User: A glutamate on one target helix sits within hydrogen-bonding reach of both antibody chains. The target is a carboxymuconolactone decarboxylase-like domain-containing protein from Burkholderiales.

Target sequence: MKSDRYHAGISRLREIYGVVGENVIANLEEIAPDFAKYVAESFGDVYLREGLDLRARELSVVTALATLGSATPQLKVHLHGALSVGCTREEIVEIFMQLAFYAGVPVALNVLFAAKEVFRECDAVSQKATLDR

Starting antibody Fv: VH: EVQLQESGPSLVKPSQTLSLTCSVTGDNVQYGQWSWIRKFPGNKLEYMGYINHLGELAYHPSLKSRISITRDTSKNQYYLQLNSVTTEDTATYYCARSVYGYWGQGTSVTVSS VL: DIVLTQSPATLSVTPGDSVSLSCRASQSVYKVLHWYQQKSHESPRLLIKYATYRVSGIPSRFSGSGSGTDFTLSINSVETEDFGMYFCQQTDKFPFTFGGGTKLEIK

Co-folded model of the target and the binder:
């Protein structure tokens, strides 16, 4: 039995991350269904609030994940999300350069290179769609 | 400030292909979700489909055999192609940012012989 | 397909009146229901998202309520700028669908 909160959360994840966001929840349901429910509901509970727009939310979360250093797969998901909600490549690069002052240059380099990979992935998707026509 | 502007023919003959362009400024069509919606005479709205940053496509089931949504990131445009039109395709066509949210101003298309 | 039925089709009011517009879904869409305004010769404008969340910049006289199959858009003290068409949209299940609209007009 799925709640209003669950469906709002799934809809919000799909809006930002597309099928990738839905797949995170679907994959969690296979091994931890109660946690999948918690994640979807909690995401909606926070990300539907008007106190901070999606651009600001995604820039904040990529900064937090960048600082952790060991969450590169989640960092890349949220970098795609940041671009999806209207953040620019320039904004992402600026935030990661700024991070050097607070988390050190090696952290900043690692996440700048992760961002470069995400930009390449986005460009490859765009080029493939053009060629497959 | 995001702006979406539809363009294309205002008159199309039955059995031809309708081709519309959405020109986007203030945002990048490479990212996010980009929709086409149409409004029939009588104020009935139909969500036609979208393309998103992952290259995912979603098409209304009734249109799936004749619709194509594509984009050109170098021009910051995305496109609607609807094949084999009939008079029932007469409508105002809107492009829109996201699956709900901000819409362009719309372009009126009449299908008649 | 999920059918959204809006009522009334037309609502004639005097500025200053308070009104409620109904949207009823053929099956539960939970709270994944949005409200738009479309004035003459303008594009639709999002007012309320996810049944109850008023979008930034929308006047506080607009509010949304409901879940499941029954939804309401309320306008306290209608102003002359509020006249036009109002649509609901669900994005819970593809294909996403719209209601038939309610025309709010001056009495």
């Amino acid at each position: 039995m799925k709640s209003d909160r669950y469906h709002a959360g799934i809809s919000r994840l799909r809006e930002i991350y597309g099928v990738v966001g839905e797949n995170v929840i679907a994959n969690l349901e296979e091994i931890a269904p109660d946690f999948a429910k918690y994640v979807a509901e909690s995401f909606g509970d926070v990300y539907l609030r008007e106190g901070l727009d999606l651009r600001a939310r995604e820039l904040s979360v990529v900064t937090a994940l960048a600082t952790l250093g060991s969450a590169t797969p989640q960092l890349k998901v949220h970098l795609h999300g940041a671009l999806s909600v209207g953040c620019t490549r320039e904004e992402i690069v600026e935030i990661f350069m700024q991070l050097a002052f607070y988390a050190g240059v090696p952290v900043a380099l690692n996440v700048l290179f992760a961002a470069k990979e995400v930009f390449r992935e986005c460009d490859a998707v765009s080029q493939k769609a053009t060629l497959d026509r | 400030e995001v702006q979406l502007q539809e363009s294309g023919p205002s008159l199309v003959k039955p059995s031809q292909t309708l081709s519309l362009t959405c020109s986007v400024t203030g945002d990048n069509v490479q990212y996010g979700q980009w929709s086409w919606i149409r409004k029939f005479p009588g104020n009935k709205l139909e969500y036609m489909g979208y393309i998103n940053h992952l290259g995912e496509l979603a098409y209304h089931p009734s249109l799936k055999s004749r619709i194509s949504i594509t984009r050109d990131t170098s021009k910051n445009q995305y496109y609607l192609q609807l094949n084999s039109v009939t008079t029932e395709d007469t409508a105002t066509y809107y492009c829109a940012r996201s699956v709900y949210g901000y819409w362009g101003q719309g372009t009126s298309v009449t299908v008649s012989s | 397909d999920i059918v959204l039925t809006q009522s009334p089709a037309t609502l004639s009011v005097t500025p200053g009146d308070s009104v409620s517009l109904s949207c009823r879904a053929s099956q539960s869409v939970y709270k994944v229901l949005h409200w738009y305004q479309q004035k003459s010769h303008e594009s639709p404008r999002l007012l309320i998202k996810y049944a109850t969340y008023r979008v930034s910049g929308i006047p506080s006289r607009f509010s949304g309520s409901g879940s499941g199959t029954d939804f309401t858009l309320s306008i306290n003290s209608v102003e002359t700028e509020d006249f036009g068409m109002y649509f609901c949209q669900q994005t819970d299940k593809f294909p996403f669908t719209f209601g038939g609209g309610t025309k709010l007009e001056i009495k």

How does the binder meet this site?

Reply: All structures and binding effects here are computed predictions, not measurements. Binder residues carry HC or LC for heavy or light chain, numbered sequentially along each; unlabelled residues are the target's. The glutamate is Glu15, approached by HC Gln33, HC Tyr100 and LC Tyr50. The starting design is the initial running best.

User: Suppose HC Gln30Glu is present. Does the antibody become a poorer binder?

Reply: Yes, it is predicted to be poorer. This CDR-H1 glutamine hydrogen-bonds to Asp123. Glutamate gains a salt bridge with Arg89 but puts negative charge beside Asp123, which probably costs more.

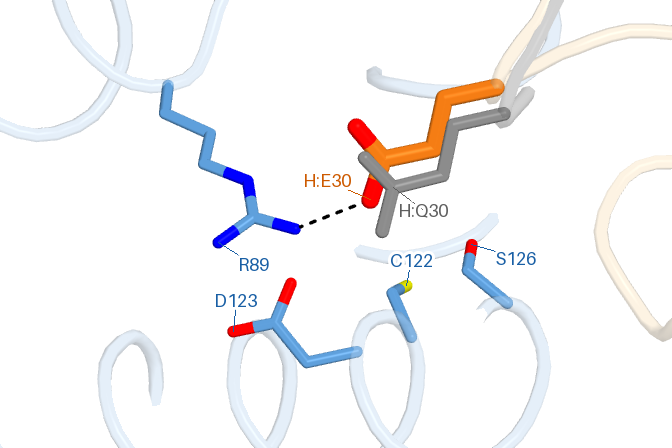
HC Gln30Glu near Arg89 and Asp123, with the old side chain gray, the new one orange and target residues blue. Throughout, dashed lines are the polar contacts of just the one model drawn; a bond that most other predictions lack is treated as absent in the text.

User: Which direction does binding move with HC Gly55Asp?

Reply: Sharply downward, in the prediction. The CDR-H2 glycine only grazes Val125. Aspartate presses against it, while HC His53 loses its packing on Tyr17 and Ser84, and HC Leu54 leaves Gly18. A charge against this hydrophobic surface may displace the loop.

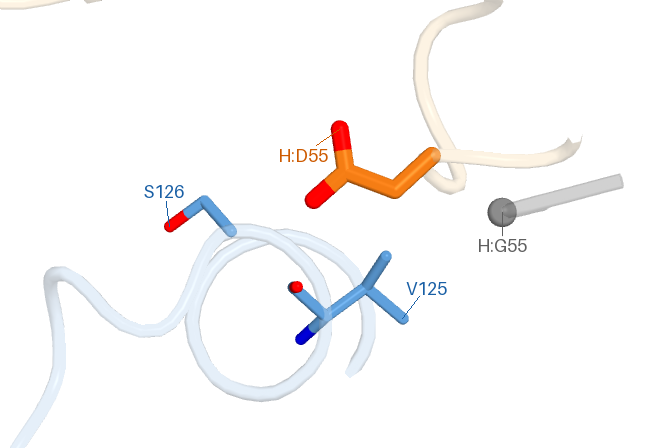
HC Gly55Asp with Val125 and Ser126.

User: State how HC Gly32Met alters the interaction.

Reply: The modelled interaction is diminished. Glycine in CDR-H1 just brushes Ser84; methionine adds a backbone hydrogen bond there and packs against Ser84 and Val85. However, HC Gln30, HC Glu56 and HC Arg97 lose their hydrogen bonds, suggesting that accommodating a side chain shifts the surrounding loops.

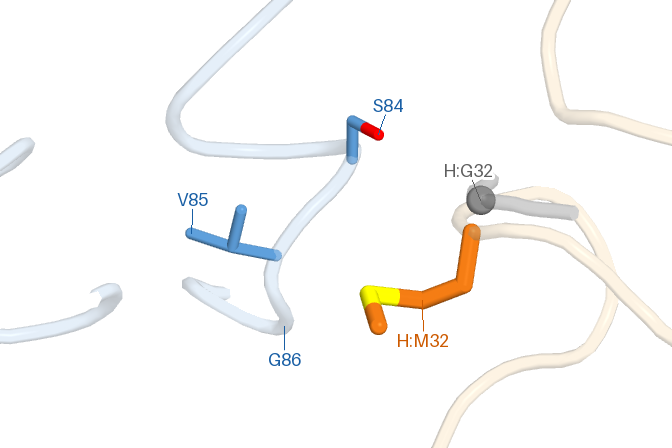
HC Gly32Met with Ser84, Val85 and Gly86.

User: Suppose it is HC Gly32Ala instead. Is the binder poorer?

Reply: Yes, predicted binding falls. Alanine also bonds backbone to backbone with Ser84, but HC Gln30 and HC Glu56 lose their hydrogen bonds and HC Leu54 leaves Gly18. Even a methyl group seems disruptive.

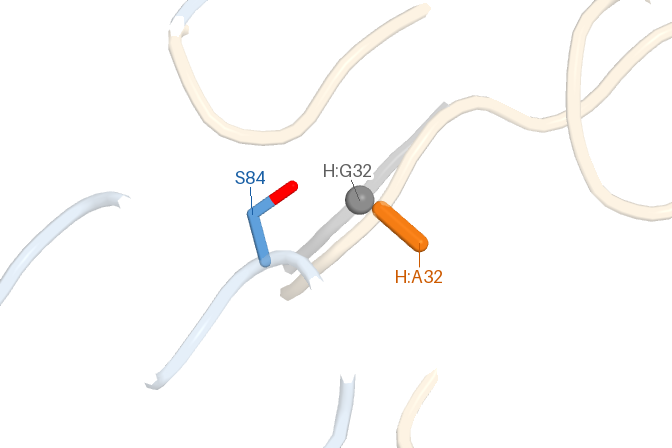
HC Gly32Ala with Ser84.

User: Which way does binding go with HC Tyr100Val?

Reply: Downward, as computed. The CDR-H3 tyrosine lies against Glu15 and hydrogen-bonds to it and Arg12. Valine, shorter and without a hydroxyl, hardly reaches Glu15, which likely explains the loss.

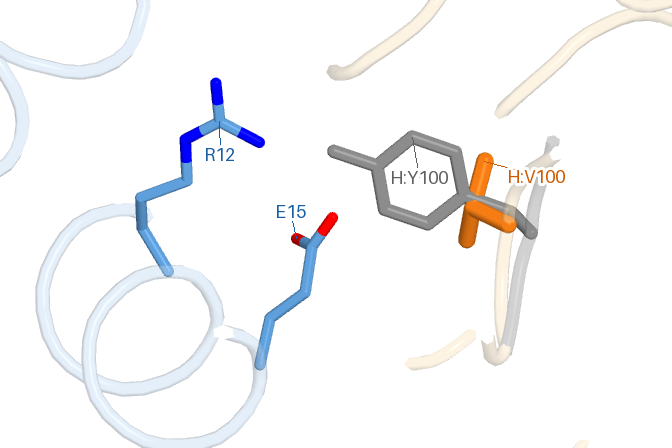
HC Tyr100Val with Arg12 and Glu15.

User: How does HC Gly32Asp alter the interaction?

Reply: It is predicted to be greatly diminished. The glycine's light touch on Ser84 gives way to a model with no reliable placement, so contacts cannot explain the result. A charged side chain plausibly fits this spot badly.

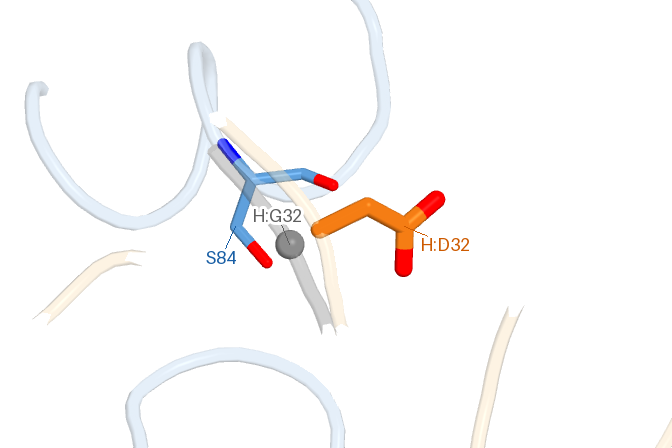
HC Gly32Asp with Ser84.

User: With HC Tyr31Leu, would the binder be poorer?

Reply: Yes, much poorer by prediction. The CDR-H1 tyrosine packs against Leu83 and Cys122 and hydrogen-bonds to Arg89. Leucine retains only Leu83, so hydrophobicity alone appears insufficient without reach and a polar tip.

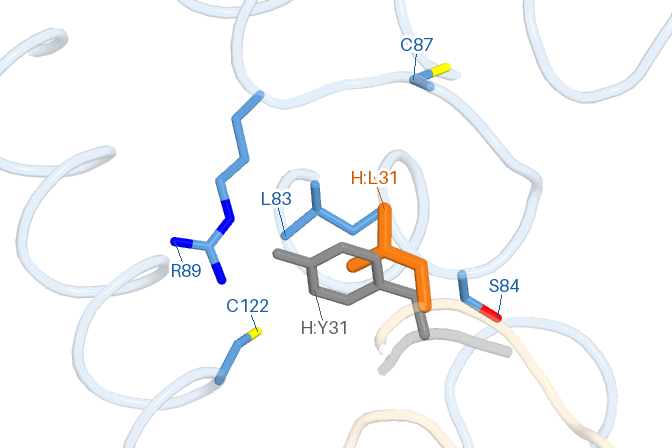
HC Tyr31Leu with Leu83, Arg89 and Cys122.

User: Which direction does binding move with HC His53Gln?

Reply: Upward, in the model. The CDR-H2 histidine rests on Tyr17 and Ser84, whereas glutamine hydrogen-bonds to the Ile16 backbone. A flexible amide may suit the exposed backbone better than a ring does. This variant becomes the running best.

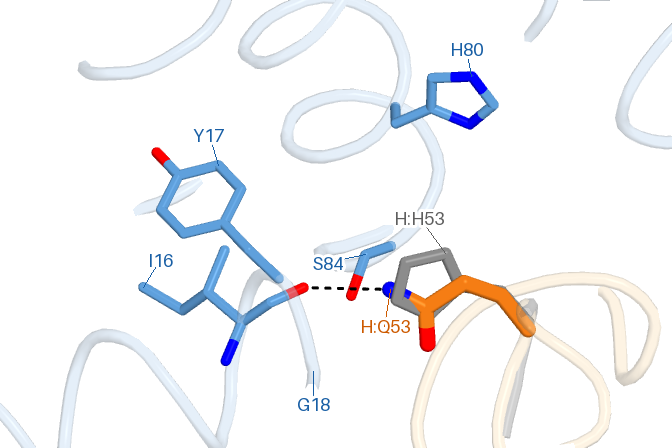
HC His53Gln with Ile16, Tyr17, His80 and Ser84.

User: State how LC Lys31Arg alters the interaction.

Reply: The predicted interaction is essentially unaltered. The CDR-L1 lysine lies against Asp4; arginine keeps that contact and the positive charge, and also reaches Ala8, to no evident benefit. Lysine stays.

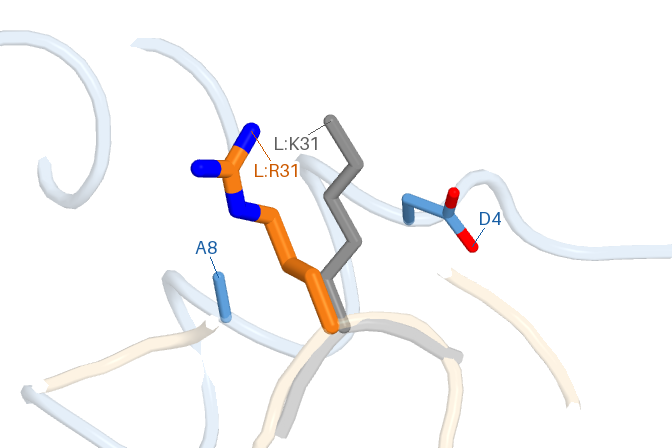
LC Lys31Arg with Asp4 and Ala8.

User: Suppose LC Val55Asp is present. Does binding suffer?

Reply: Yes, the computed drop is large. The CDR-L2 valine skims Glu50, while aspartate holds no stable target contact, perhaps because the two acids repel. Distant contacts rearrange too: HC Tyr100 gains a hydrogen bond to Arg12, but HC Glu56 loses its bond to the Val19 backbone and HC Val99 leaves Glu15.

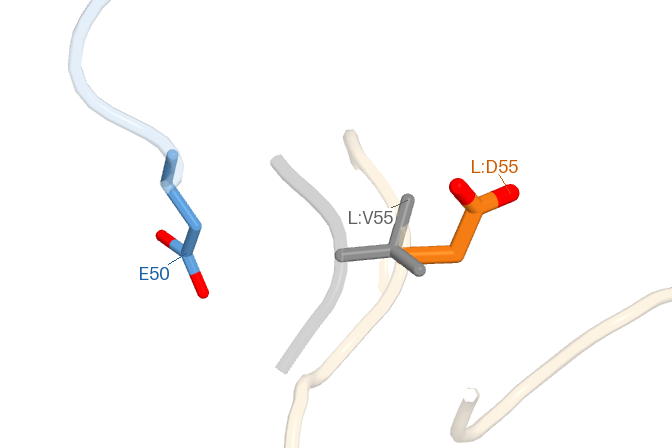
LC Val55Asp with Glu50.

User: Where does binding go with HC Gly32Ser?

Reply: Far downward, as predicted. Serine settles against Ser84, which glycine only brushes. Despite new contacts elsewhere, HC Gln53 and HC Glu56 lose their bonds to the Ile16 and Val19 backbones. Every replacement here does worse, suggesting a need for glycine's small size or backbone freedom.

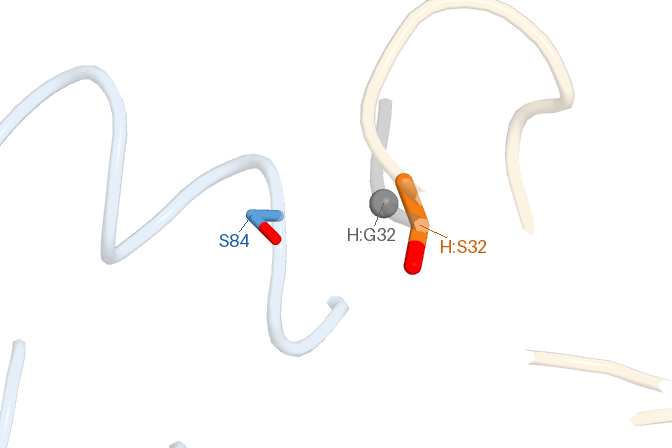
HC Gly32Ser with Ser84.

User: What does HC Gly55Ala do to the interaction?

Reply: It leaves the modelled interaction about the same. Alanine, like glycine, only grazes Val125. The trouble with aspartate therefore probably comes from its charge or greater size. Glycine stays.

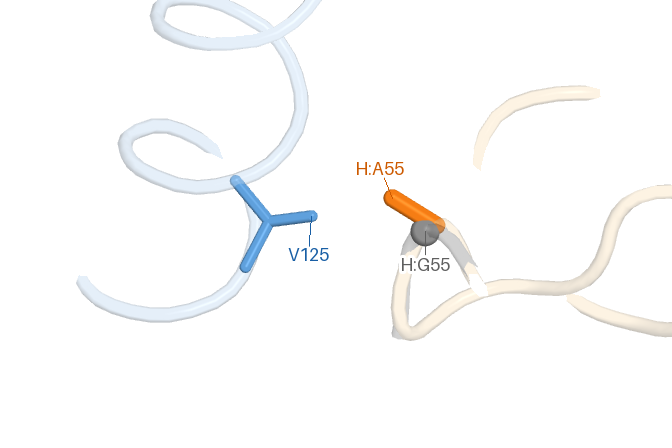
HC Gly55Ala with Val125.

User: Would HC Val99Trp make a poorer binder?

Reply: Yes, a poorer one by prediction. The CDR-H3 valine sits against Glu15; tryptophan keeps that contact and adds Val85. The contacts do not explain the decline, though the large ring may be hard to accommodate.

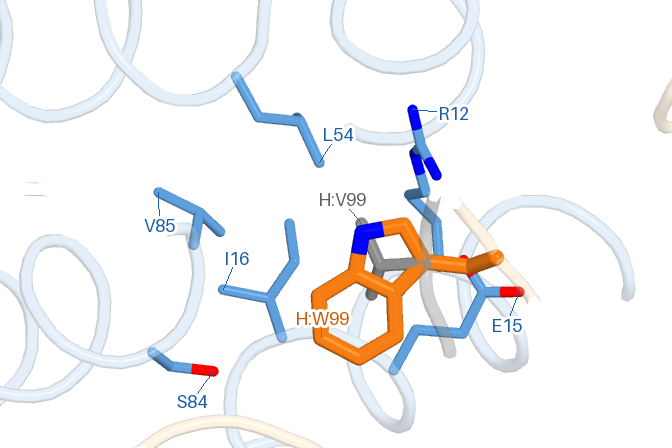
HC Val99Trp with Glu15 and Val85.

User: Which direction does binding move with HC Asn52Phe?

Reply: Upward, as computed. The CDR-H2 asparagine scarcely meets Gly18, whereas phenylalanine packs against Tyr17 and Gly18. HC Gln53 trades its Ile16 bond for hydrogen bonds to His80 and the backbones of His80 and Ser84, while HC Leu54 leaves Val20 and HC Gln30 releases the Cys122 backbone. The ring probably covers underused surface and reseats the loop. This variant, carrying HC Asn52Phe + HC His53Gln, becomes the running best.

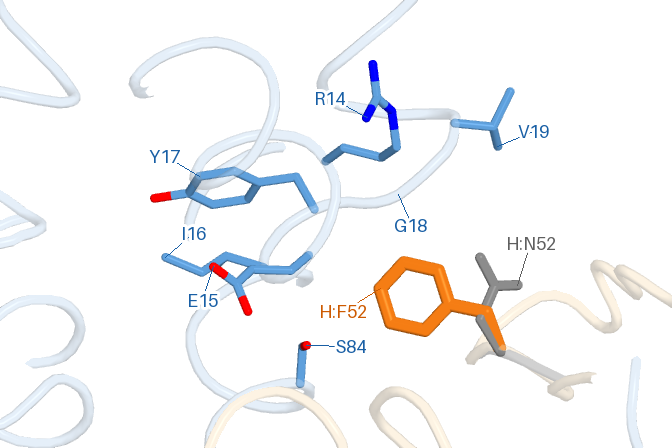
HC Asn52Phe with Tyr17, Gly18 and Val19.

User: State how HC Gln30Arg alters the interaction.

Reply: It is predicted to change little. Arginine replaces the hydrogen bond to Asp123 with a salt bridge and touches Ser126, but brings positive charge near Arg89. As with glutamate, attracting one neighbour seems to mean repelling the other. Glutamine stays.

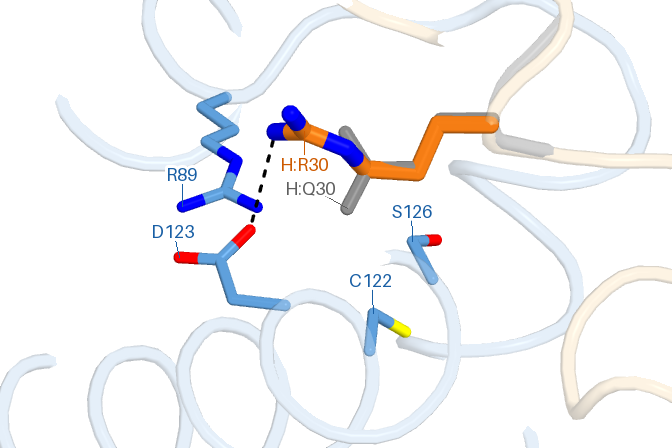
HC Gln30Arg with Arg89, Asp123 and Ser126.

User: Suppose HC Tyr31Glu is present. Is the binder poorer?

Reply: Yes, predicted binding weakens. Glutamate keeps the Leu83 contact and turns the Arg89 hydrogen bond into a salt bridge, but it loses Cys122, as does HC Leu54. A new bond from the LC Thr91 backbone to Arg14 does not make up the difference. Charge pairing apparently cannot replace the ring's packing.

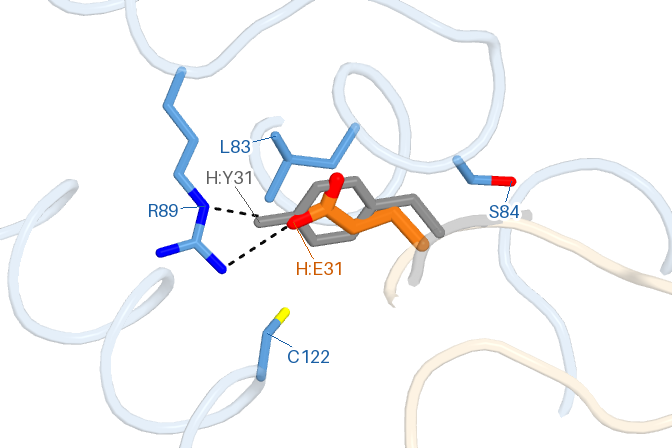
HC Tyr31Glu with Leu83, Arg89 and Cys122.

User: Which way does binding move with LC Tyr30His?

Reply: Nowhere much; it stays about flat in the prediction. Both rings at this CDR-L1 position lie against Asp4 and His7. Histidine adds a hydrogen bond to His7, which may merely replace one to water. Tyrosine stays.

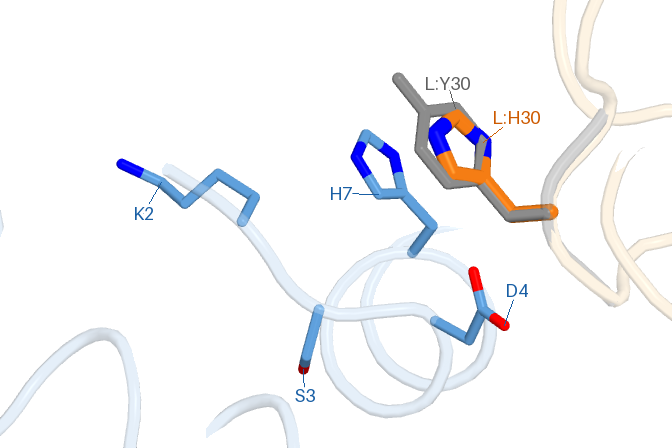
LC Tyr30His with Asp4 and His7.

User: Which design is best overall?

Reply: The one carrying HC Asn52Phe + HC His53Gln. It is predicted to bind far better than the start, with a confidently modelled interface.

Final sequences: VH: EVQLQESGPSLVKPSQTLSLTCSVTGDNVQYGQWSWIRKFPGNKLEYMGYIFQLGELAYHPSLKSRISITRDTSKNQYYLQLNSVTTEDTATYYCARSVYGYWGQGTSVTVSS VL: DIVLTQSPATLSVTPGDSVSLSCRASQSVYKVLHWYQQKSHESPRLLIKYATYRVSGIPSRFSGSGSGTDFTLSINSVETEDFGMYFCQQTDKFPFTFGGGTKLEIK

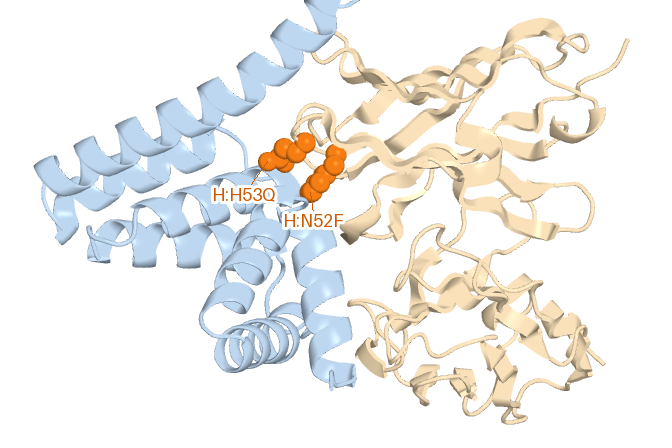
The whole final complex, with the target pale blue, the binder pale orange and side chains that differ from the start as orange spheres.

User: What does this target want from a binder?

Reply: The predictions favor an aromatic ring at HC 52 against Tyr17 and Gly18, beside a flexible amide at HC 53 that bonds to His80 and Ser84. They favor tyrosine at HC 31, spanning Leu83, Cys122 and Arg89, and glycine at HC 32. Tyrosine is also preferred over valine at HC 100, though in the final model it lies against the target's Leu54 and Val85. At HC 30, between opposite charges, neutral glutamine suffices and arginine is tolerated.

Other contacts support the final model but are untested by substitution: HC Glu56 and HC Arg97 bond to target backbone, LC Tyr50 bonds to Ser11 and Glu15, and LC Lys49 pairs with Glu50. LC 30 accepts either ring tried, and LC 31 either long basic residue.

The predictions argue against any side chain at HC 32, tryptophan at HC 99, and acids at HC 30, HC 31, HC 55 or LC 55. They favor new contacts that leave the wider interface well seated, since an added salt bridge or extra packing often comes with no predicted gain.